A minibinder against an arsenate reductase-like protein from Lacinutrix venerupis

The binder covered a mostly helical surface, with a small hydrophobic patch bordered by polar and charged side chains, on an arsenate reductase-like glutaredoxin family protein from Lacinutrix venerupis. All structures and outcomes here came from a computational model and, however plausible, have not been checked by experiment.

Target sequence: MNTMVTNEKETVLYYNSETSLGKQSLPYTESSQQSIKTIDVSKTKITGTEWANITSKLNITISELVDQDHPDYKKNYGDAVNLSEDDWIKILTANPETLSYSILVVNKDFHLIKSPSQIAKLLEKEDSNFDARNKD

Starting binder, 84 residues: MDRKEFLRENFDVTAEYLKEFLKNGEFDKVRDIMKEFYLAFLDDPEAMFRFISLMGPLVFKYGDKNIREFFSFLVKRFLKRLSQ

Predicted starting complex, target first:
């Protein structure tokens, strides 16, 4: 079996196409020689279980992913206090448009992407590892 | 006419649109076009160098930090590909 064609599930981008960072993240991955699965969370439902797994792998709280200045957040949750982890999961699940950051999964390692330069560095490193394995 | 030939034949016209998009701050449109040219010319170094030569001055004169970084990312990847 040709191992070069089996790497699709090892690299996944979660992004929000309604944000500047999401829009900037996508072309980096689309320019890759590797097949990168892309999931636009504003168009594809992500379950609360999946969000819980993502944030556990990132070792962050879910509140860190939520844009609390987003109009939909302020409208529905602006007065909320003392929210639990389950509350944040429900908020993000019901309002995926509030996702602030991109998430890149490389070789089952989850990376929180807060700027385009972070995704560029990760993809450059992965391209080098990919080329080294397949050229030699 | 395939997409590579279309892009090549419309290179100068596309460059004028790219310049105006950069001057107007429409960087998402520029990123999409840069990605399309990059993918179209991976196997055509002459066309890729022409693209880089045209885009470089425009991106550094009119672009923001993020578009310059994306351009640099594409150039770095292309040059690494040539060295192999």
């Amino acid at each position: 079996m040709n191992t070069m064609v089996t790497n699709e599930k090892e690299t996944v981008l979660y992004y929000n196409s309604e944000t500047s960072l999401g829009k900037q993240s996508l072309p980096y991955t689309e320019s890759s020689q590797q097949s990168i699965k892309t999931i636009d969370v504003s168009k594809t439902k992500i379950t609360g279980t999946e969000w819980a797994n993502i944030t556990s792998k990132l070792n962050i709280t879910i509140s860190e992913l939520v844009d609390q200045d987003h109009p939909d957040y302020k409208k529905n949750y602006g007065d909320a206090v003392n929210l639990s982890e389950d509350d944040w999961i429900k908020i993000l699940t019901a309002n995926p448009e509030t996702l602030s950051y991109s998430i890149l999964v490389v070789n089952k390692d989850f990376h929180l992407i807060k700027s385009p330069s972070q995704i560029a560095k990760l993809l450059e490193k992965e391209d080098s590892n990919f080329d080294a394995r397949n050229k030699d | 006419m395939d997409r590579k030939e279309f892009l090549r034949e419309n290179f100068d016209v596309t460059a004028e649109y790219l310049k105006e998009f950069l001057k107007n701050g429409e960087f998402d449109k520029v990123r999409d076009i840069m990605k399309e040219f990059y993918l179209a010319f991976l196997d055509d170094p002459e066309a890729m160098f022409r693209f880089i030569s045209l885009m470089g001055p425009l991106v550094f004169k009119y672009g923001d930090k993020n578009i310059r970084e994306f351009f640099s990312f594409l150039v770095k990847r292309f040059l690494k590909r040539l060295s192999q």

At the start, binder helix 2 lay along the target from Lys23 to Ser31. Helix 4 placed Phe70 against target Pro27 and Tyr28, and Phe73 against target Tyr28, Ala120, Leu123 and Glu124. Each variant was made from the running best and compared with it.

(1) The first swap was arginine 77 to glutamine, in helix 4. The arginine had hydrogen-bonded to target Ser31, rested on Ser32 and formed a salt bridge with Asp127. Predicted affinity increased, and this variant became the running best. Gln77 gave up the salt bridge but hydrogen-bonded to the target backbone at Ser31 and Gln33. A shorter, neutral amide may have fitted more easily beside this loop.

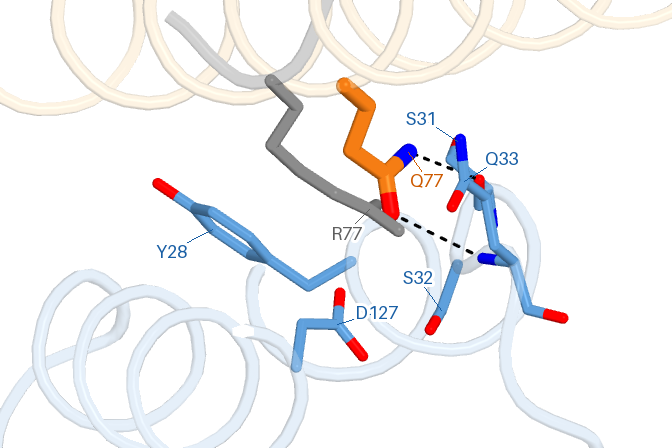
Arginine 77 (gray) to glutamine (orange), with target Tyr28, Ser31, Ser32, Gln33 and Asp127 in blue. Dashes in these pictures mark polar contacts in a single prediction; the discussion ignores those that don't recur across predictions.

(2) Two swaps in helix 4 came together, glutamate 69 to aspartate and lysine 76 to arginine. Glu69 had only grazed target Tyr28 and Ser117, and Lys76 now just brushed target Glu124. The pair was predicted to boost binding, and both were kept. Asp69 settled against Ser117 and Arg76 formed a salt bridge with Glu124, while Gln77 lost its hydrogen bonding to Gln33. Either new contact could have supplied the gain.

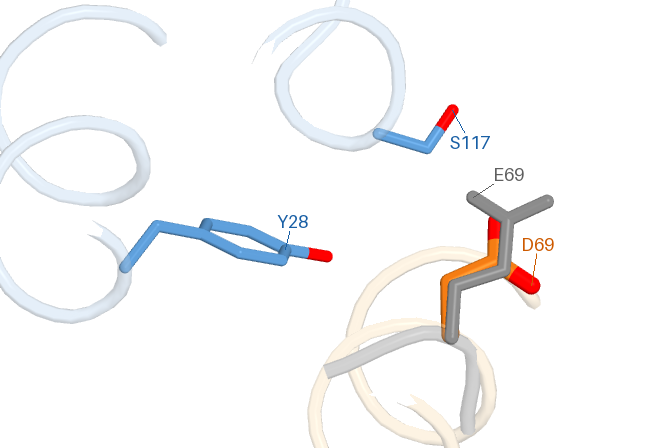
Glutamate 69 to aspartate, with target Tyr28 and Ser117.

(3) In helix 2, leucine 39, which lightly touched target Glu30 and Ser31, was changed to asparagine. The variant was predicted to bind more weakly and was dropped. Asn39 did gain a hydrogen bond to the backbone of Glu30. Asparagine favors helices less than leucine does, however, and an exposed hydrogen bond may not have repaid that cost.

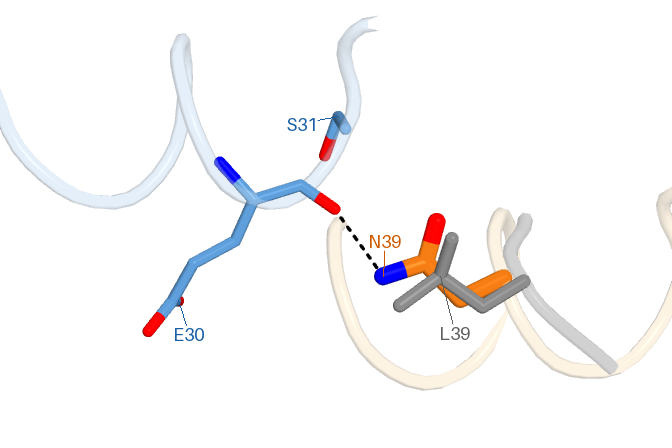
Leucine 39 to asparagine, with target Glu30 and Ser31.

(4) This variant combined lysine 35 to alanine with arginine 76 to lysine. The old residues had formed salt bridges with target Glu30 and Glu124, respectively. Predicted affinity fell sharply, and the running best stood. The model could not place the binder reliably, so no new contacts could be read. Losing the charge opposite Glu30 was a plausible cause, but this variant could not separate the two swaps.

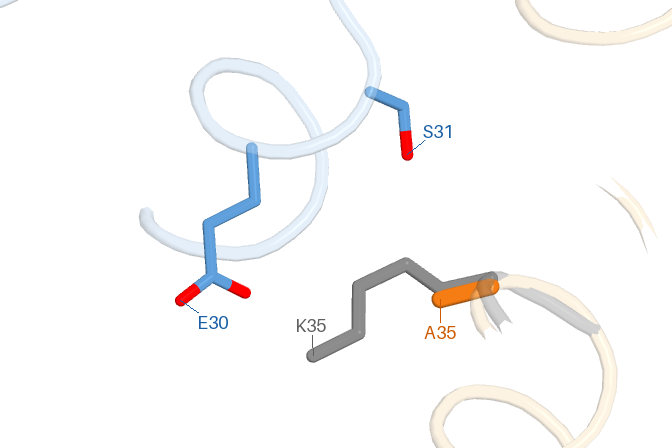
Lysine 35 to alanine, overlaid on the earlier design's pose, with target Glu30 and Ser31.

(5) Next came phenylalanine 73 to tyrosine, where the ring had packed against target Tyr28, Ala120 and Glu124. The swap was predicted to diminish binding greatly and was discarded. No dependable binding arrangement emerged. Tyrosine adds only a hydroxyl, which suggests that this site lacked either the room or a polar partner for it.

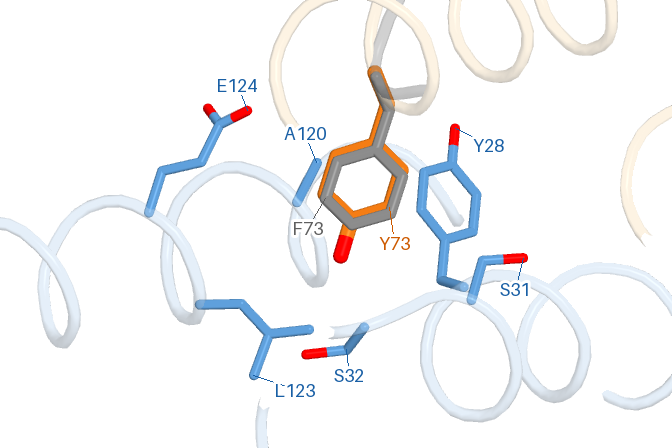
Phenylalanine 73 to tyrosine, superimposed on the earlier design's pose, with target Tyr28, Ser31, Ser32, Ala120, Leu123 and Glu124.

(6) In helix 2, arginine 31, which lay against target Gln24 and Pro27, was changed to valine. This variant was predicted to bind more tightly and took over as the running best. Val31 packed on the same residues, while binder Asp28 gained contacts with target Ser20 and Lys23, and binder Asn66 let go of Gln24. A compact hydrophobic group probably suited the proline ring, and removing a positive charge near Lys23 may also have helped.

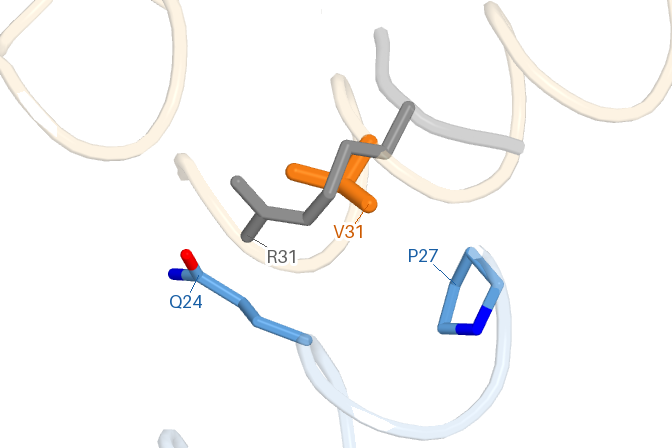
Arginine 31 to valine, with target Gln24 and Pro27.

(7) Leucine 39 to asparagine was tried again, now alongside Val31, with the leucine still only skimming target Glu30 and Ser31. Predicted affinity decreased, and the leucine stayed. The hydrogen bond to the Glu30 backbone reappeared and nothing else shifted, consistent with a cost within the binder itself.

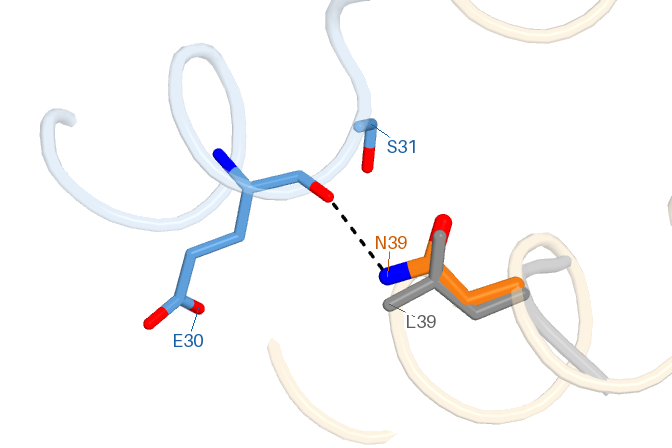
Leucine 39 to asparagine, beside target Glu30 and Ser31.

(8) Aspartate 32 to proline replaced a helix 2 residue whose negative charge sat close to that of target Glu30. The swap was predicted to diminish binding and was not kept. Pro32 made no lasting target contact, and binder Asp69 lost a hydrogen bond to target Ser117. Proline cannot donate a backbone hydrogen bond, so distortion of the helix probably outweighed any relief from repulsion.

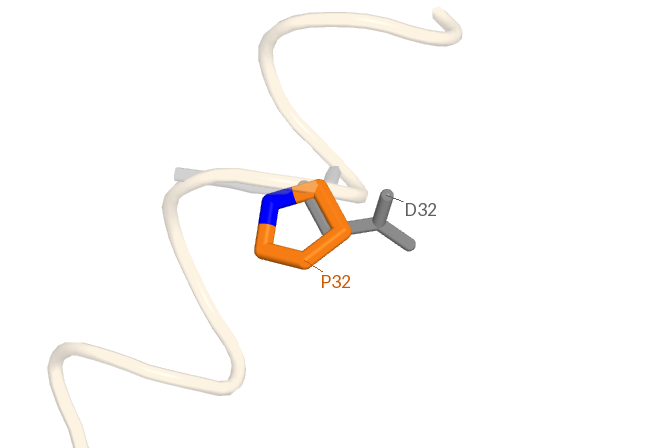
Aspartate 32 to proline, with no target residue near enough to draw.

(9) The following swap was phenylalanine 70 to valine. Phe70 had packed on target Pro27 and Tyr28, with a hydrogen bond to Tyr28 involving the backbone. The variant was predicted to bind far more weakly and was set aside. Its position on the target was uncertain. Valine was probably too small to cover the surface that the aromatic ring had buried.

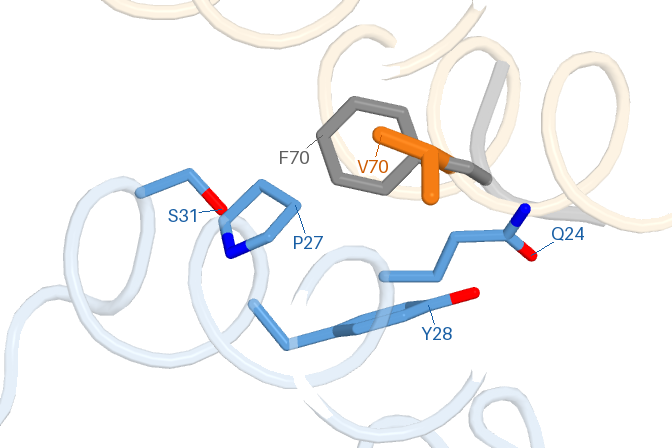
Phenylalanine 70 to valine, with target Gln24, Pro27, Tyr28 and Ser31.

(10) Arginine 76 to lysine was then made alone, at the salt bridge with target Glu124. Predicted affinity was essentially unchanged, and the arginine was retained. Lys76 formed the same bridge, so either positive side chain seemed to serve. This pointed toward Asp69 in variant 2 and Ala35 in variant 4 as the more influential swaps, although the surrounding sequence had since changed.

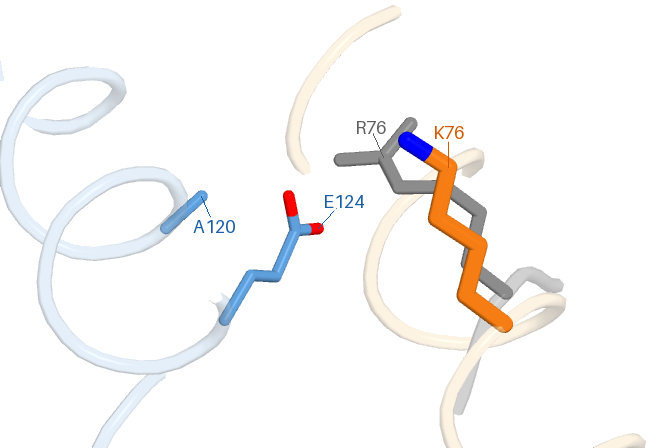
Arginine 76 to lysine, with target Ala120 and Glu124.

(11) Leucine 39 to asparagine was paired with leucine 58 to tyrosine. Leu39 had grazed target Glu30 and Ser31, while Leu58, in helix 3, had no stable target contact. Predicted affinity dropped steeply, and neither swap was kept. Asn39 again bonded to the Glu30 backbone, and Tyr58 stayed off the target. The loss exceeded that from Asn39 alone, so the bulkier tyrosine may have disturbed the binder's own packing.

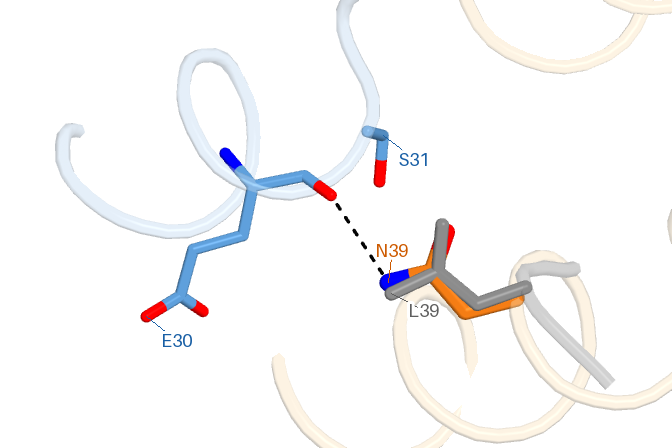
Leucine 39 to asparagine, shown with target Glu30 and Ser31.

(12) Glutamine 77 to histidine altered a residue that by now only brushed target Ser31, Ser32, Gln33, Glu124 and Asp127. The variant was predicted to bind more weakly, so glutamine remained. His77 packed against Glu124. Its rigid ring perhaps adapted less well to this polar edge than a flexible amide, though the contacts gave no clear explanation.

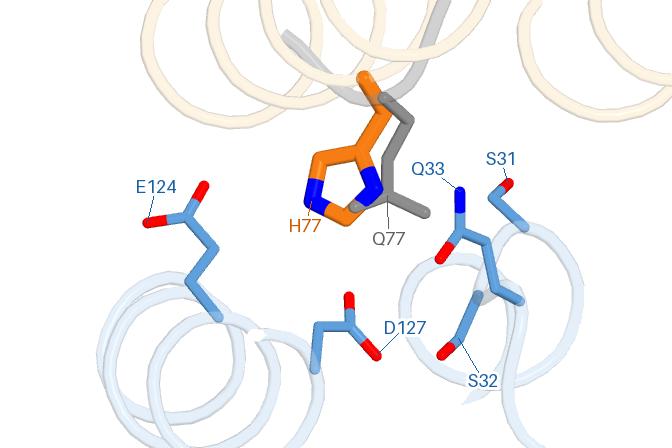
Glutamine 77 to histidine, with target Ser31, Ser32, Gln33, Glu124 and Asp127.

(13) Lysine 35 to alanine was made on its own. The lysine had packed on target Pro27 and Glu30 and paired with the latter's charge. This swap was predicted to diminish binding and was rejected. Ala35 scarcely reached Pro27 and Ser31, and binder Phe73 shifted from Glu124 toward Ser31 and Ser32. Lysine apparently contributed both its charge and the packing of its long chain.

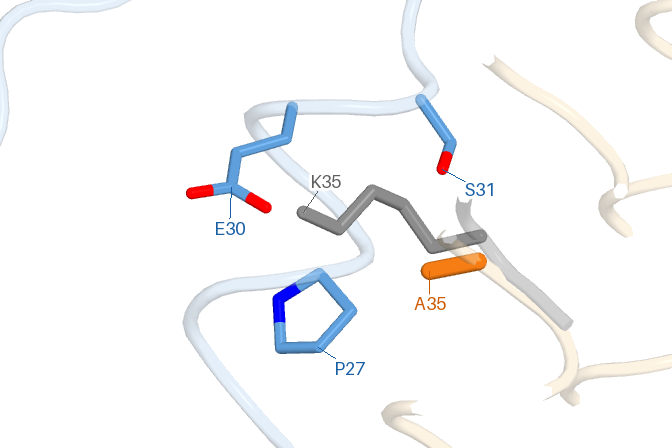
Lysine 35 to alanine, with target Pro27, Glu30 and Ser31.

(14) In helix 1, lysine 19, which had no persistent target contact, was changed to glutamate. Predicted affinity held about level, and the running best stood. Glu19 also stayed clear of the target, which probably explains why reversing the charge mattered so little.

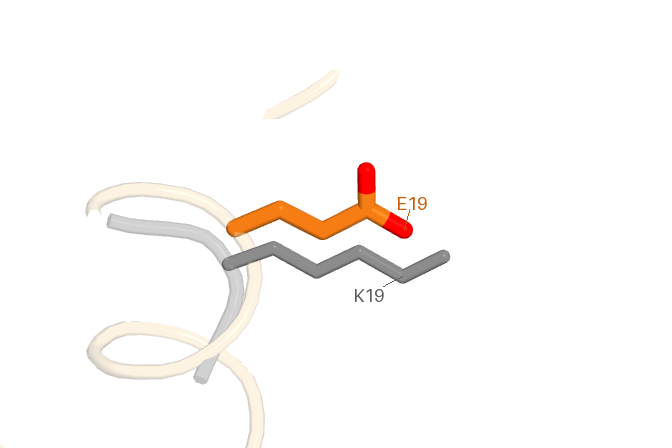
Lysine 19 to glutamate, with no target residue close enough to show.

(15) Lysine 35 to alanine was combined with methionine 55 to isoleucine. Lys35 had engaged target Pro27 and Glu30, while Met55, in helix 3, had no regular target contact. The variant was predicted to bind much more weakly and was dropped. Ala35 again lost the salt bridge, and binder Asp28 traded its hydrogen bond to target Gln24 for a salt bridge with Lys23. Ile55 stayed off the target, yet the loss exceeded that from Ala35 alone, perhaps because its branched side chain strained the fold.

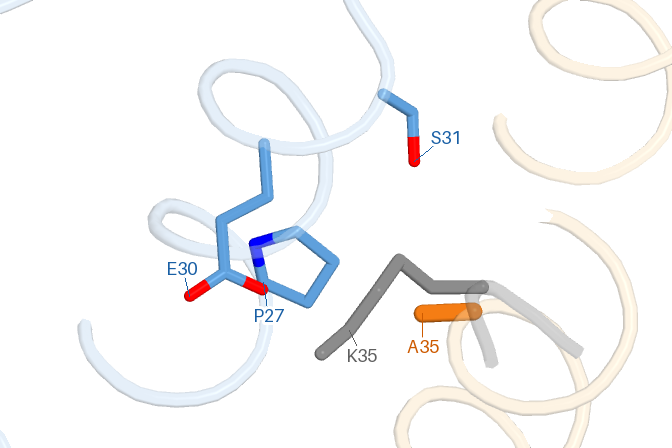
Lysine 35 to alanine, beside target Pro27, Glu30 and Ser31.

(16) Methionine 34 to leucine changed a helix 2 residue with no sustained target contact. The swap was predicted to leave binding much the same and was not adopted. Leu34 made no lasting contact either, and one hydrophobic side chain apparently stood in for another of similar size.

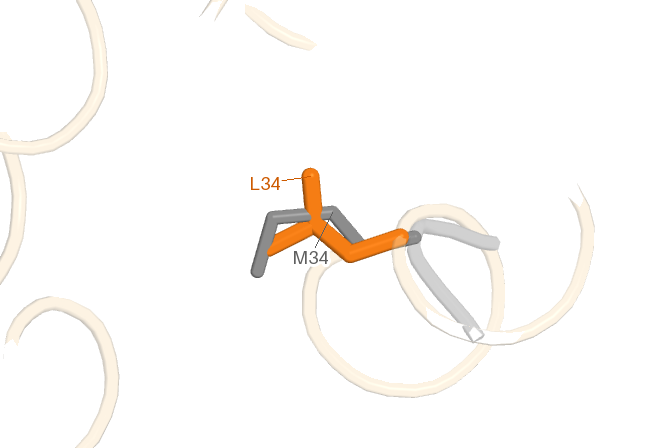
Methionine 34 to leucine, with no target residue within drawing range.

The overall best was variant 6, carrying Val31, Asp69, Arg76 and Gln77. It was predicted to bind far more tightly than the starting design, with a confidently modelled interface.

Final binder: MDRKEFLRENFDVTAEYLKEFLKNGEFDKVVDIMKEFYLAFLDDPEAMFRFISLMGPLVFKYGDKNIRDFFSFLVRQFLKRLSQ

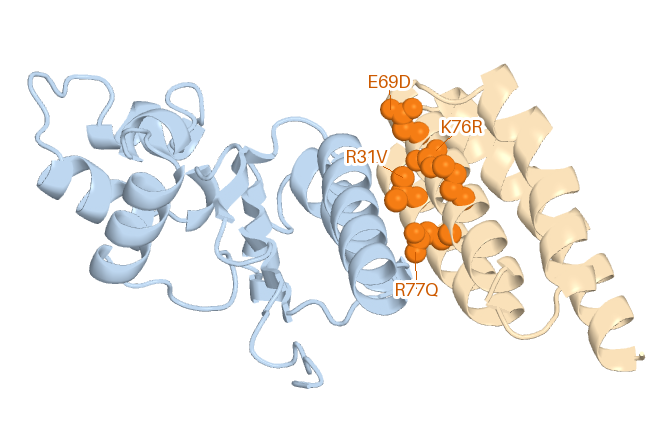
The final complex, with the target in pale blue, the binder in pale orange and side chains that differ from the start as orange spheres.

For this target, the predictions favor phenylalanines at binder positions 70 and 73, covering target Pro27, Tyr28 and Ala120, and a compact hydrophobic residue at 31 against target Gln24 and Pro27. Around that center they favor lysine at 35 opposite target Glu30, arginine or lysine at 76 opposite Glu124, glutamine at 77 beside the Ser32 loop and, less certainly, aspartate at 69 by Ser117. Binder Asp28, Tyr38, Asn66, Lys80 and Gln84 also contacted the target but were never varied.

The predictions argue against shrinking Phe70 or Lys35, adding a hydroxyl to Phe73, and placing proline at 32, asparagine at 39 or histidine at 77. The helix 3 swaps, seen only in combinations, also looked costly despite lying off the interface.